Minibinder side chains against a Campylobacterales dioxygenase

The surface this binder covers is mostly beta strand, a mix of aromatic, aliphatic and polar side chains with some adjoining loops. It belongs to a 2OG-Fe dioxygenase family protein from Campylobacterales. All structures and outcomes here are computer predictions, not measurements.

Target sequence: MYKKYKFAITAHHALIFCENGRKSTNSPEGIRQDGMDFIMSAFVIDRQNINGAKSIIYANDKKTKIFETILKNGQGIIQPDLNSELWHEVTEISQININEVGYRSSVGFDIEVLE

Starting minibinder, 65 residues: MIPKFNSREILIVNFYEIKKDGKTFYRTEFEFLGLRFKALYEKITEEPVKAEVKFIGWEAEEIKN

Predicted complex (target, then binder):
Amino acid sequence: MYKKYKFAITAHHALIFCENGRKSTNSPEGIRQDGMDFIMSAFVIDRQNINGAKSIIYANDKKTKIFETILKNGQGIIQPDLNSELWHEVTEISQININEVGYRSSVGFDIEVLE
Amino acid sequence: MIPKFNSREILIVNFYEIKKDGKTFYRTEFEFLGLRFKALYEKITEEPVKAEVKFIGWEAEEIKN
């Protein structure tokens, strides 16, 4: 017998860019949980001319790295969130070629389980 | 019932492109915490910097043993 679950899902498009030698982030709060049952922290649509935007997942001490990667185009991470022992951040970006804008376009998903 | 969150399960998911009826979709299917998820998104624009997706749906069901 199969059970089906109902979900409330919110998709967020995020574009971060950097230019003129300045670094950028859309995660100024750093290491966090977003308060959802699950998240997909980024489905990376496109990254160009940037260093950084490393996805890091910490243990409950918010210090021990248990997973880190730089997501490629077409990749995302799914993980439990609220009441999990997992905390996450995405590091800031900087330009590889300072004469061109650097950017990362992604979609994040907040997933909440309903009845 | 989704299992309680005593797991440190972390999964990298890949999305792949499907072209149908002149439209482009992103699709993924993965197993996570004993459930099989399926997701489908429509690509709204071809411009990478302005790339937008329209959420079509997520499904989740228990994995059959």

Each candidate is made from the reference, the best design so far, and compared with it. Its mutations carry forward only if it becomes the new reference.

The first candidate changes F to W at position 37, in the binder's third strand, and comes out ahead in the prediction. The starting design has no reliable placement on the target, whereas W37 rests against target F7. The larger ring plausibly offers more surface for aromatic packing. This becomes the reference.

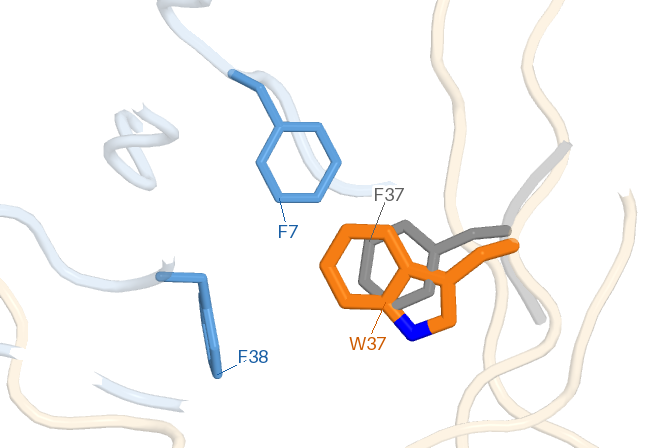
F to W at position 37, with the old side chain in gray, the new one in orange, and target F7 and F38 in blue. Here and below, any dashes link polar atoms that lie close in one sampled model; a bond that most other predictions lack is treated as absent in the text.

With S to P at loop position 7, computed binding goes up. Serine only grazes target P80 and L86, while proline lies against target S84 and E85 and makes a backbone hydrogen bond with E85. Its rigidity may hold the loop in a suitable shape. P7 joins the reference.

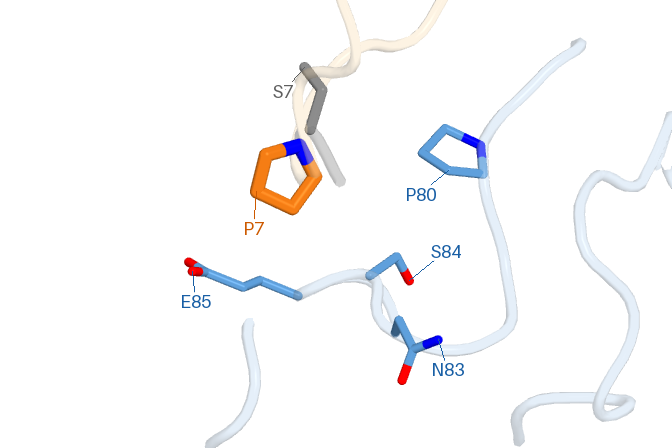
S to P at position 7, near target P80, S84 and E85.

I to S at loop position 10 is disfavored by the calculation. Isoleucine sits against a hydrophobic cluster of target I57, F67 and L86, and with serine the binder can no longer be placed reliably. A small polar side chain probably cannot cover that patch.

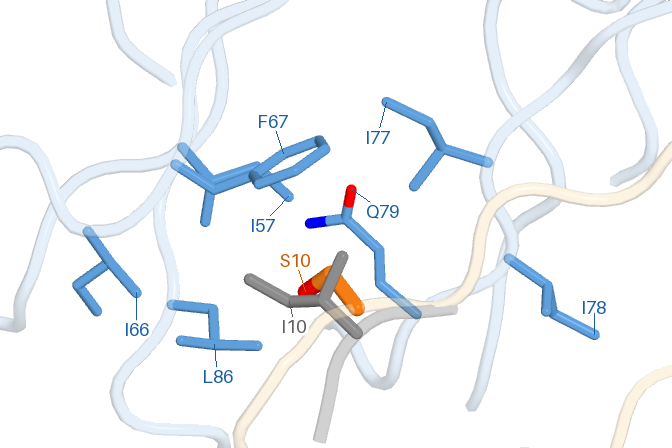
I to S at position 10, with target I57, F67 and L86.

F to I at position 55, in the fourth strand, comes out far ahead in the prediction and is carried forward. Both residues touch target I9. Binder W58 gains contact with target F7, while some other contacts go. A smaller, branched side chain may let the strand settle better, though the contacts hardly explain so large a gain.

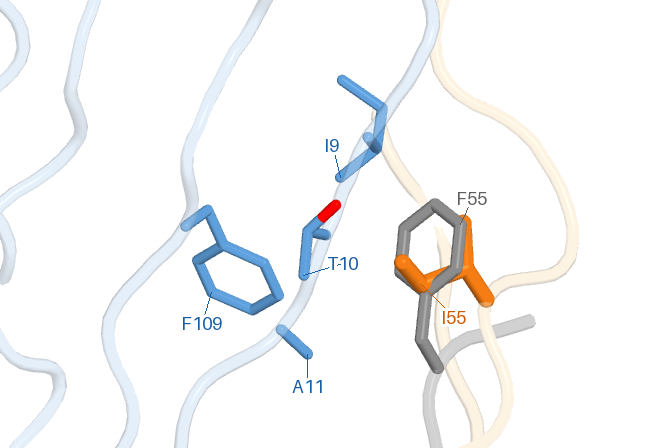
F to I at position 55, beside target I9 and F109.

The next candidate pairs M to Y at position 1 with I to W at position 63, and computed binding goes down. Both lie in terminal loops. Position 1 loses its backbone hydrogen bond to target Y5, and position 63 loses a faint contact with target Y2. Neither ring finds firm packing, but their effects cannot be separated.

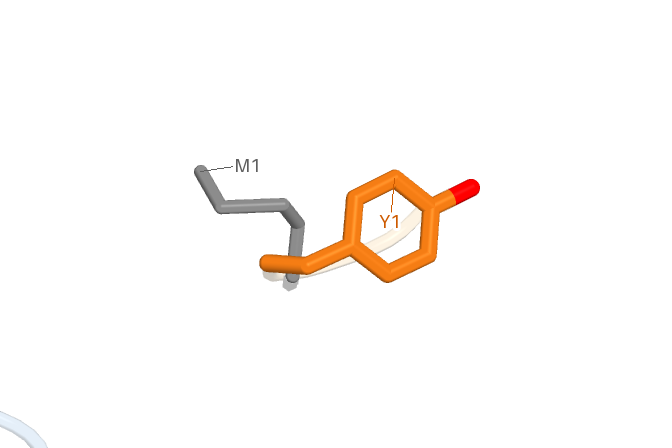
M to Y at position 1, with no target residue near enough to draw.

Together, L to Q at loop position 33 and Y to L at third-strand position 41 are favored by the calculation. Q33 stays against target F38, and L41 reaches target F43 as well as F109, which tyrosine already touched. Leucine may suit these nonpolar rings, although neither mutation is tested alone. Both enter the reference.

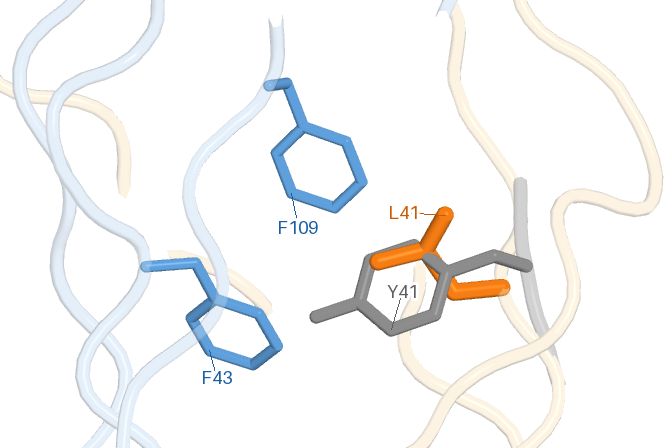
Y to L at position 41, with target F43 and F109.

F to M at position 15, in the first strand, leaves computed binding about level. Methionine, also hydrophobic, preserves the contacts with target M40 and F43 and the backbone pairing with target G74. The reference keeps F15.

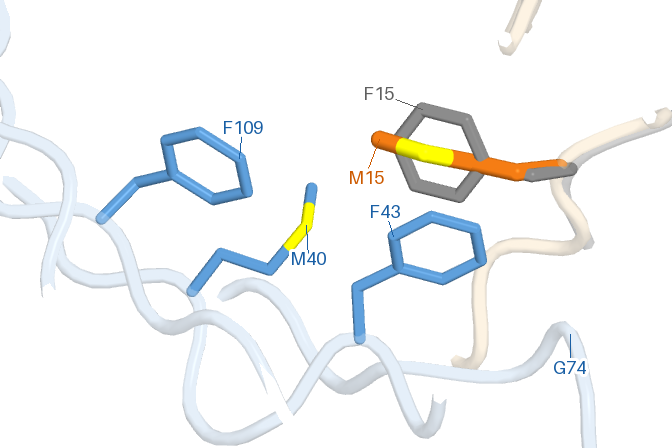
F to M at position 15, near target M40, F43 and G74.

K to R at position 64 makes little difference to the prediction. Either long, positive side chain in the binder's tail leans on target Y2.

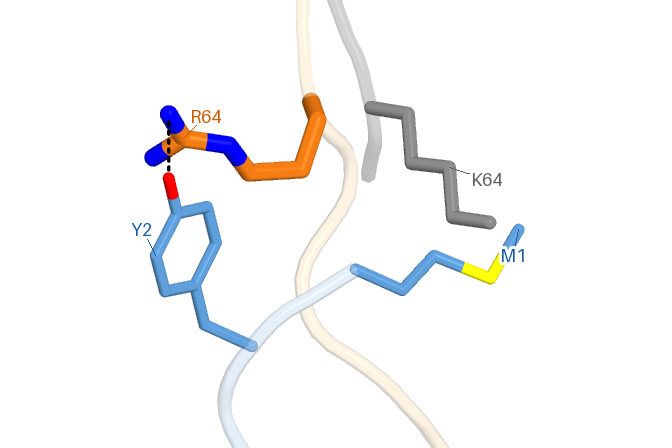
K to R at position 64, beside target M1 and Y2.

A candidate with E to H at loop position 9 and L to Y at third-strand position 35 comes out behind in the prediction. Position 9 still only skims the target, and Y35 adds target F7 to its contact with Y5. However, binder I2 loses target F38 and V113, and binder F5 loses target N83. That loosening near the N terminus may outweigh the gains, and either mutation could cause it.

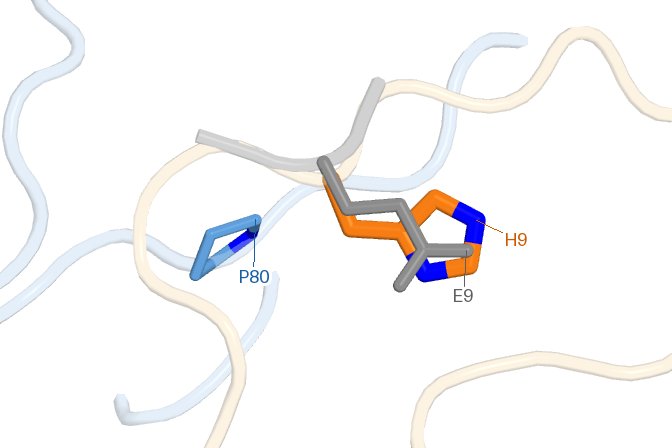
E to H at position 9, next to target P80.

Computed binding goes down with F to I at position 30 plus A to E at position 60. In the second strand, I30 still meets target I78. In the fourth, E60 hydrogen-bonds to the backbone of target F7 but lacks alanine's backbone pairing with target Y5, and binder W58 loses target F7. Disturbed strand pairing is a plausible cause, though I30 may contribute.

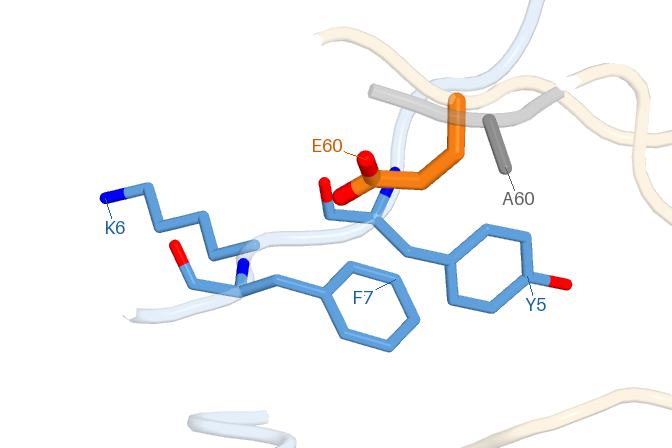
A to E at position 60, with target Y5, K6 and F7.

N to R at loop position 6, combined with F to H at position 30, roughly ties with the reference in the calculation. Position 6 remains at the fringe of target P80, and histidine covers target I78 as phenylalanine did, suggesting that a more polar ring is acceptable there.

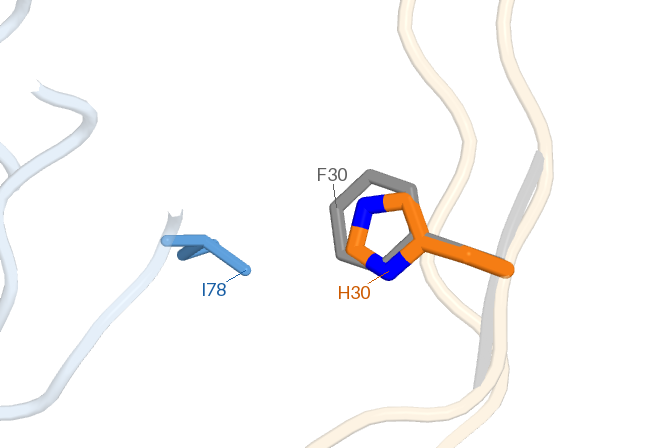
F to H at position 30, beside target I78.

A to S at loop position 51 is about neutral in the prediction. Serine retains contact with target I45 but lacks alanine's backbone hydrogen bonds to target H13 and S105. The S105 bond also vanishes in several other neutral candidates, so it probably contributes little.

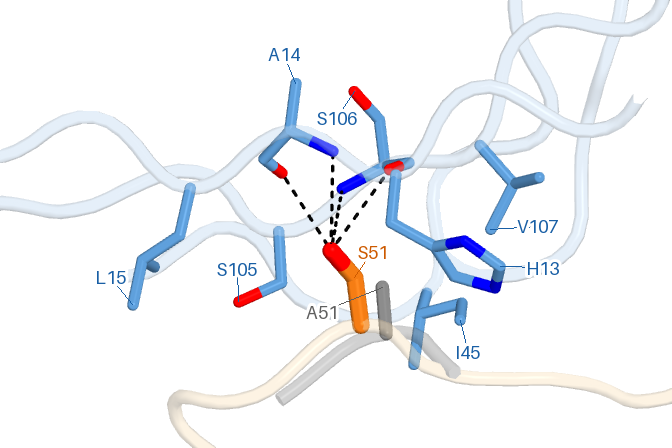
A to S at position 51, near target H13, I45 and S105.

With F to H at position 15, computed binding holds roughly steady. Contacts with target M40 and F43 persist, as does the backbone bond to G74. Phenylalanine, methionine and histidine all serve, so strand pairing and moderate bulk may matter more here than exact chemistry.

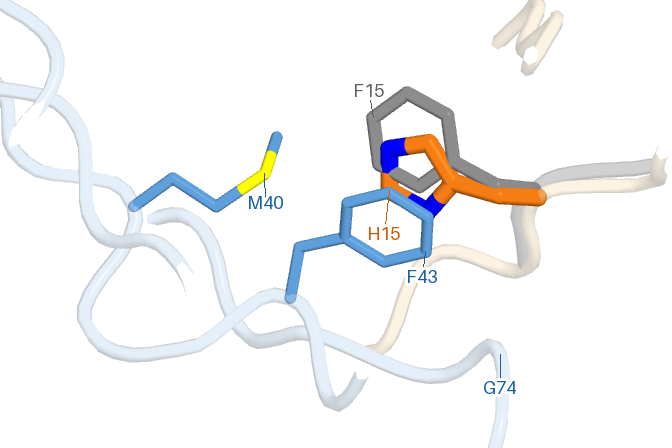
F to H at position 15, with target M40, F43 and G74.

The calculation is largely indifferent to N to G at position 65. The terminal asparagine has no lasting contact to lose, and glycine merely brushes target Y2.

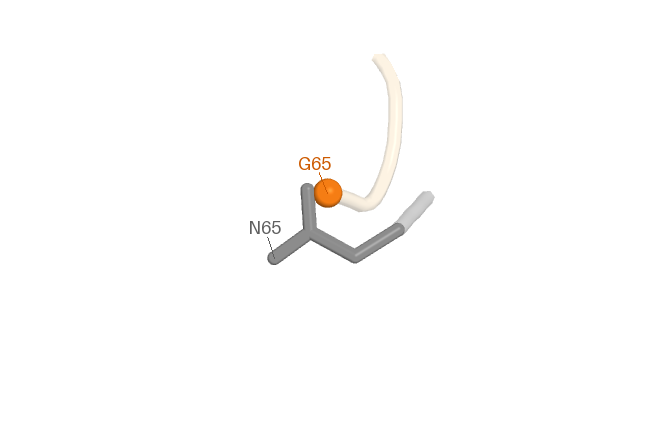
N to G at position 65, with no target residue in drawing range.

L to F at position 41 comes out about even in the prediction. Phenylalanine touches target F43 and F109 just as leucine does, so the site seems to accept either nonpolar shape. L41 stays.

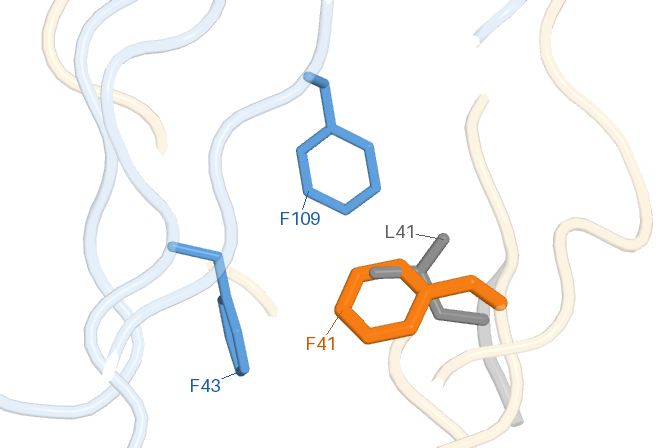
L to F at position 41, beside target F43 and F109.

W to R at position 58, in the fourth strand, is disfavored by the calculation. Tryptophan spans target F7, I9, M40, F109 and I111. Arginine hydrogen-bonds to the backbone of F7 but keeps only the packing against I9. A charged, flexible chain is probably a poor cover for this broad hydrophobic patch.

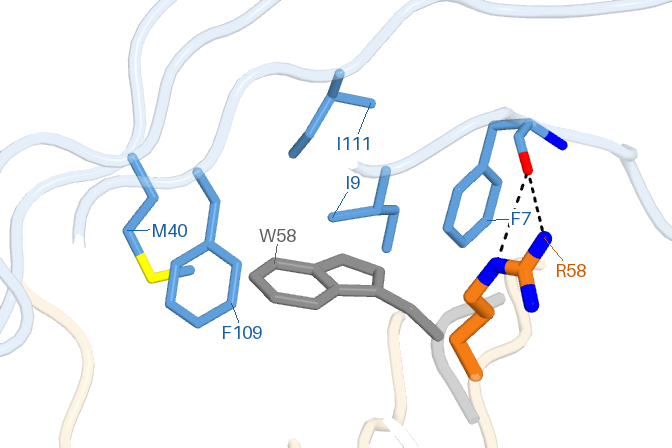
W to R at position 58, among target F7, I9, M40, F109 and I111.

P to N at loop position 48 leaves computed binding essentially unchanged. Proline touches only target D46, whereas asparagine also reaches target I45 and forms hydrogen bonds with D46 and, through its backbone, S105. These polar bonds may simply replace bonds to water.

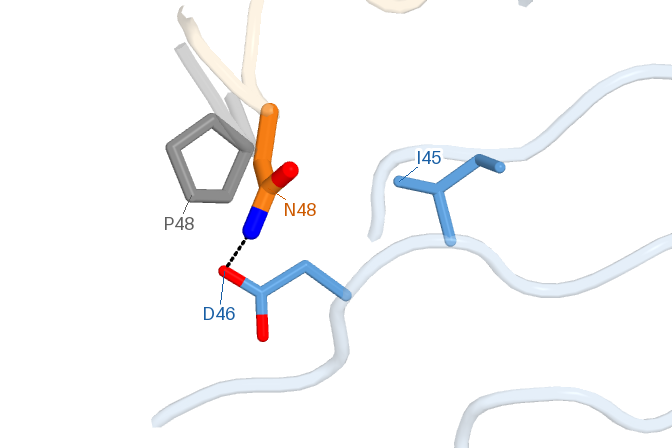
P to N at position 48, near target I45 and D46.

Combining A to H at position 51 with W to Y at position 58 puts the candidate behind in the prediction. H51 adds contacts, including a hydrogen bond to target D46, but Y58 loses target F7 and M40 while retaining I9, F109 and I111. Reduced coverage would fit the arginine result, although tyrosine is not tested alone.

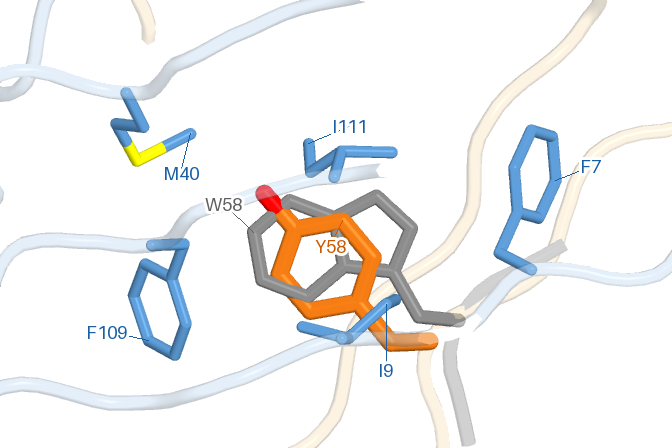
W to Y at position 58, with target F7, I9, M40, F109 and I111.

E to A at fourth-strand position 59 scarcely moves the prediction. Glutamate has only glancing contact with target K4 through F7, and alanine with Y5 and F7, so shortening it appears to remove little.

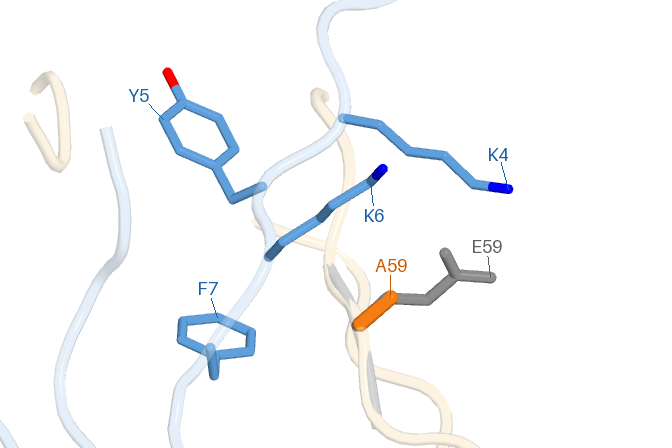
E to A at position 59, alongside target K4, Y5, K6 and F7.

The best design in the series is the sixth candidate, carrying P7, Q33, W37, L41 and I55. It comes out far ahead of the start, with a confidently predicted interface.

Its sequence: MIPKFNPREILIVNFYEIKKDGKTFYRTEFEFQGLRWKALLEKITEEPVKAEVKIIGWEAEEIKN

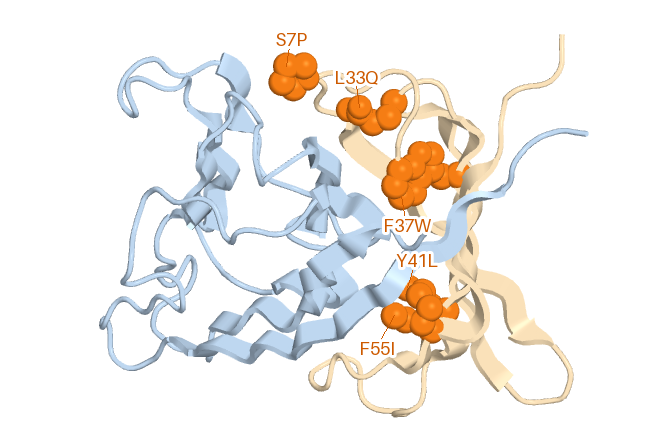
The whole complex, with the target in pale blue, the binder in pale orange, and side chains that differ from the start as orange spheres.

Against this target, the predictions favor a binder that pairs with exposed strand edges and covers the hydrophobic face. Binder L11, V13 and F15 make backbone bonds with target I78, G76 and G74, while binder A60 and E62 pair with target Y5 and K3. On the face, the favored binder residues are tryptophans at 37 and 58 around target F7, isoleucine rather than phenylalanine at 55 against target I9, and leucine or phenylalanine at 41 against target F43 and F109. In the binder's early loop, they are proline at 7 beside target E85 and a hydrophobic isoleucine at 10.

The predictions argue against a small polar residue at binder position 10 or a charged one at 58. Less certainly, because these mutations come in pairs, they discourage tyrosine at 58, glutamate at 60, H9 with Y35, and aromatic rings at 1 and 63. Binder positions 15, 48, 51, 59, 64 and 65 tolerate the single mutations tried, and extra hydrogen bonds around target D46 bring no computed gain.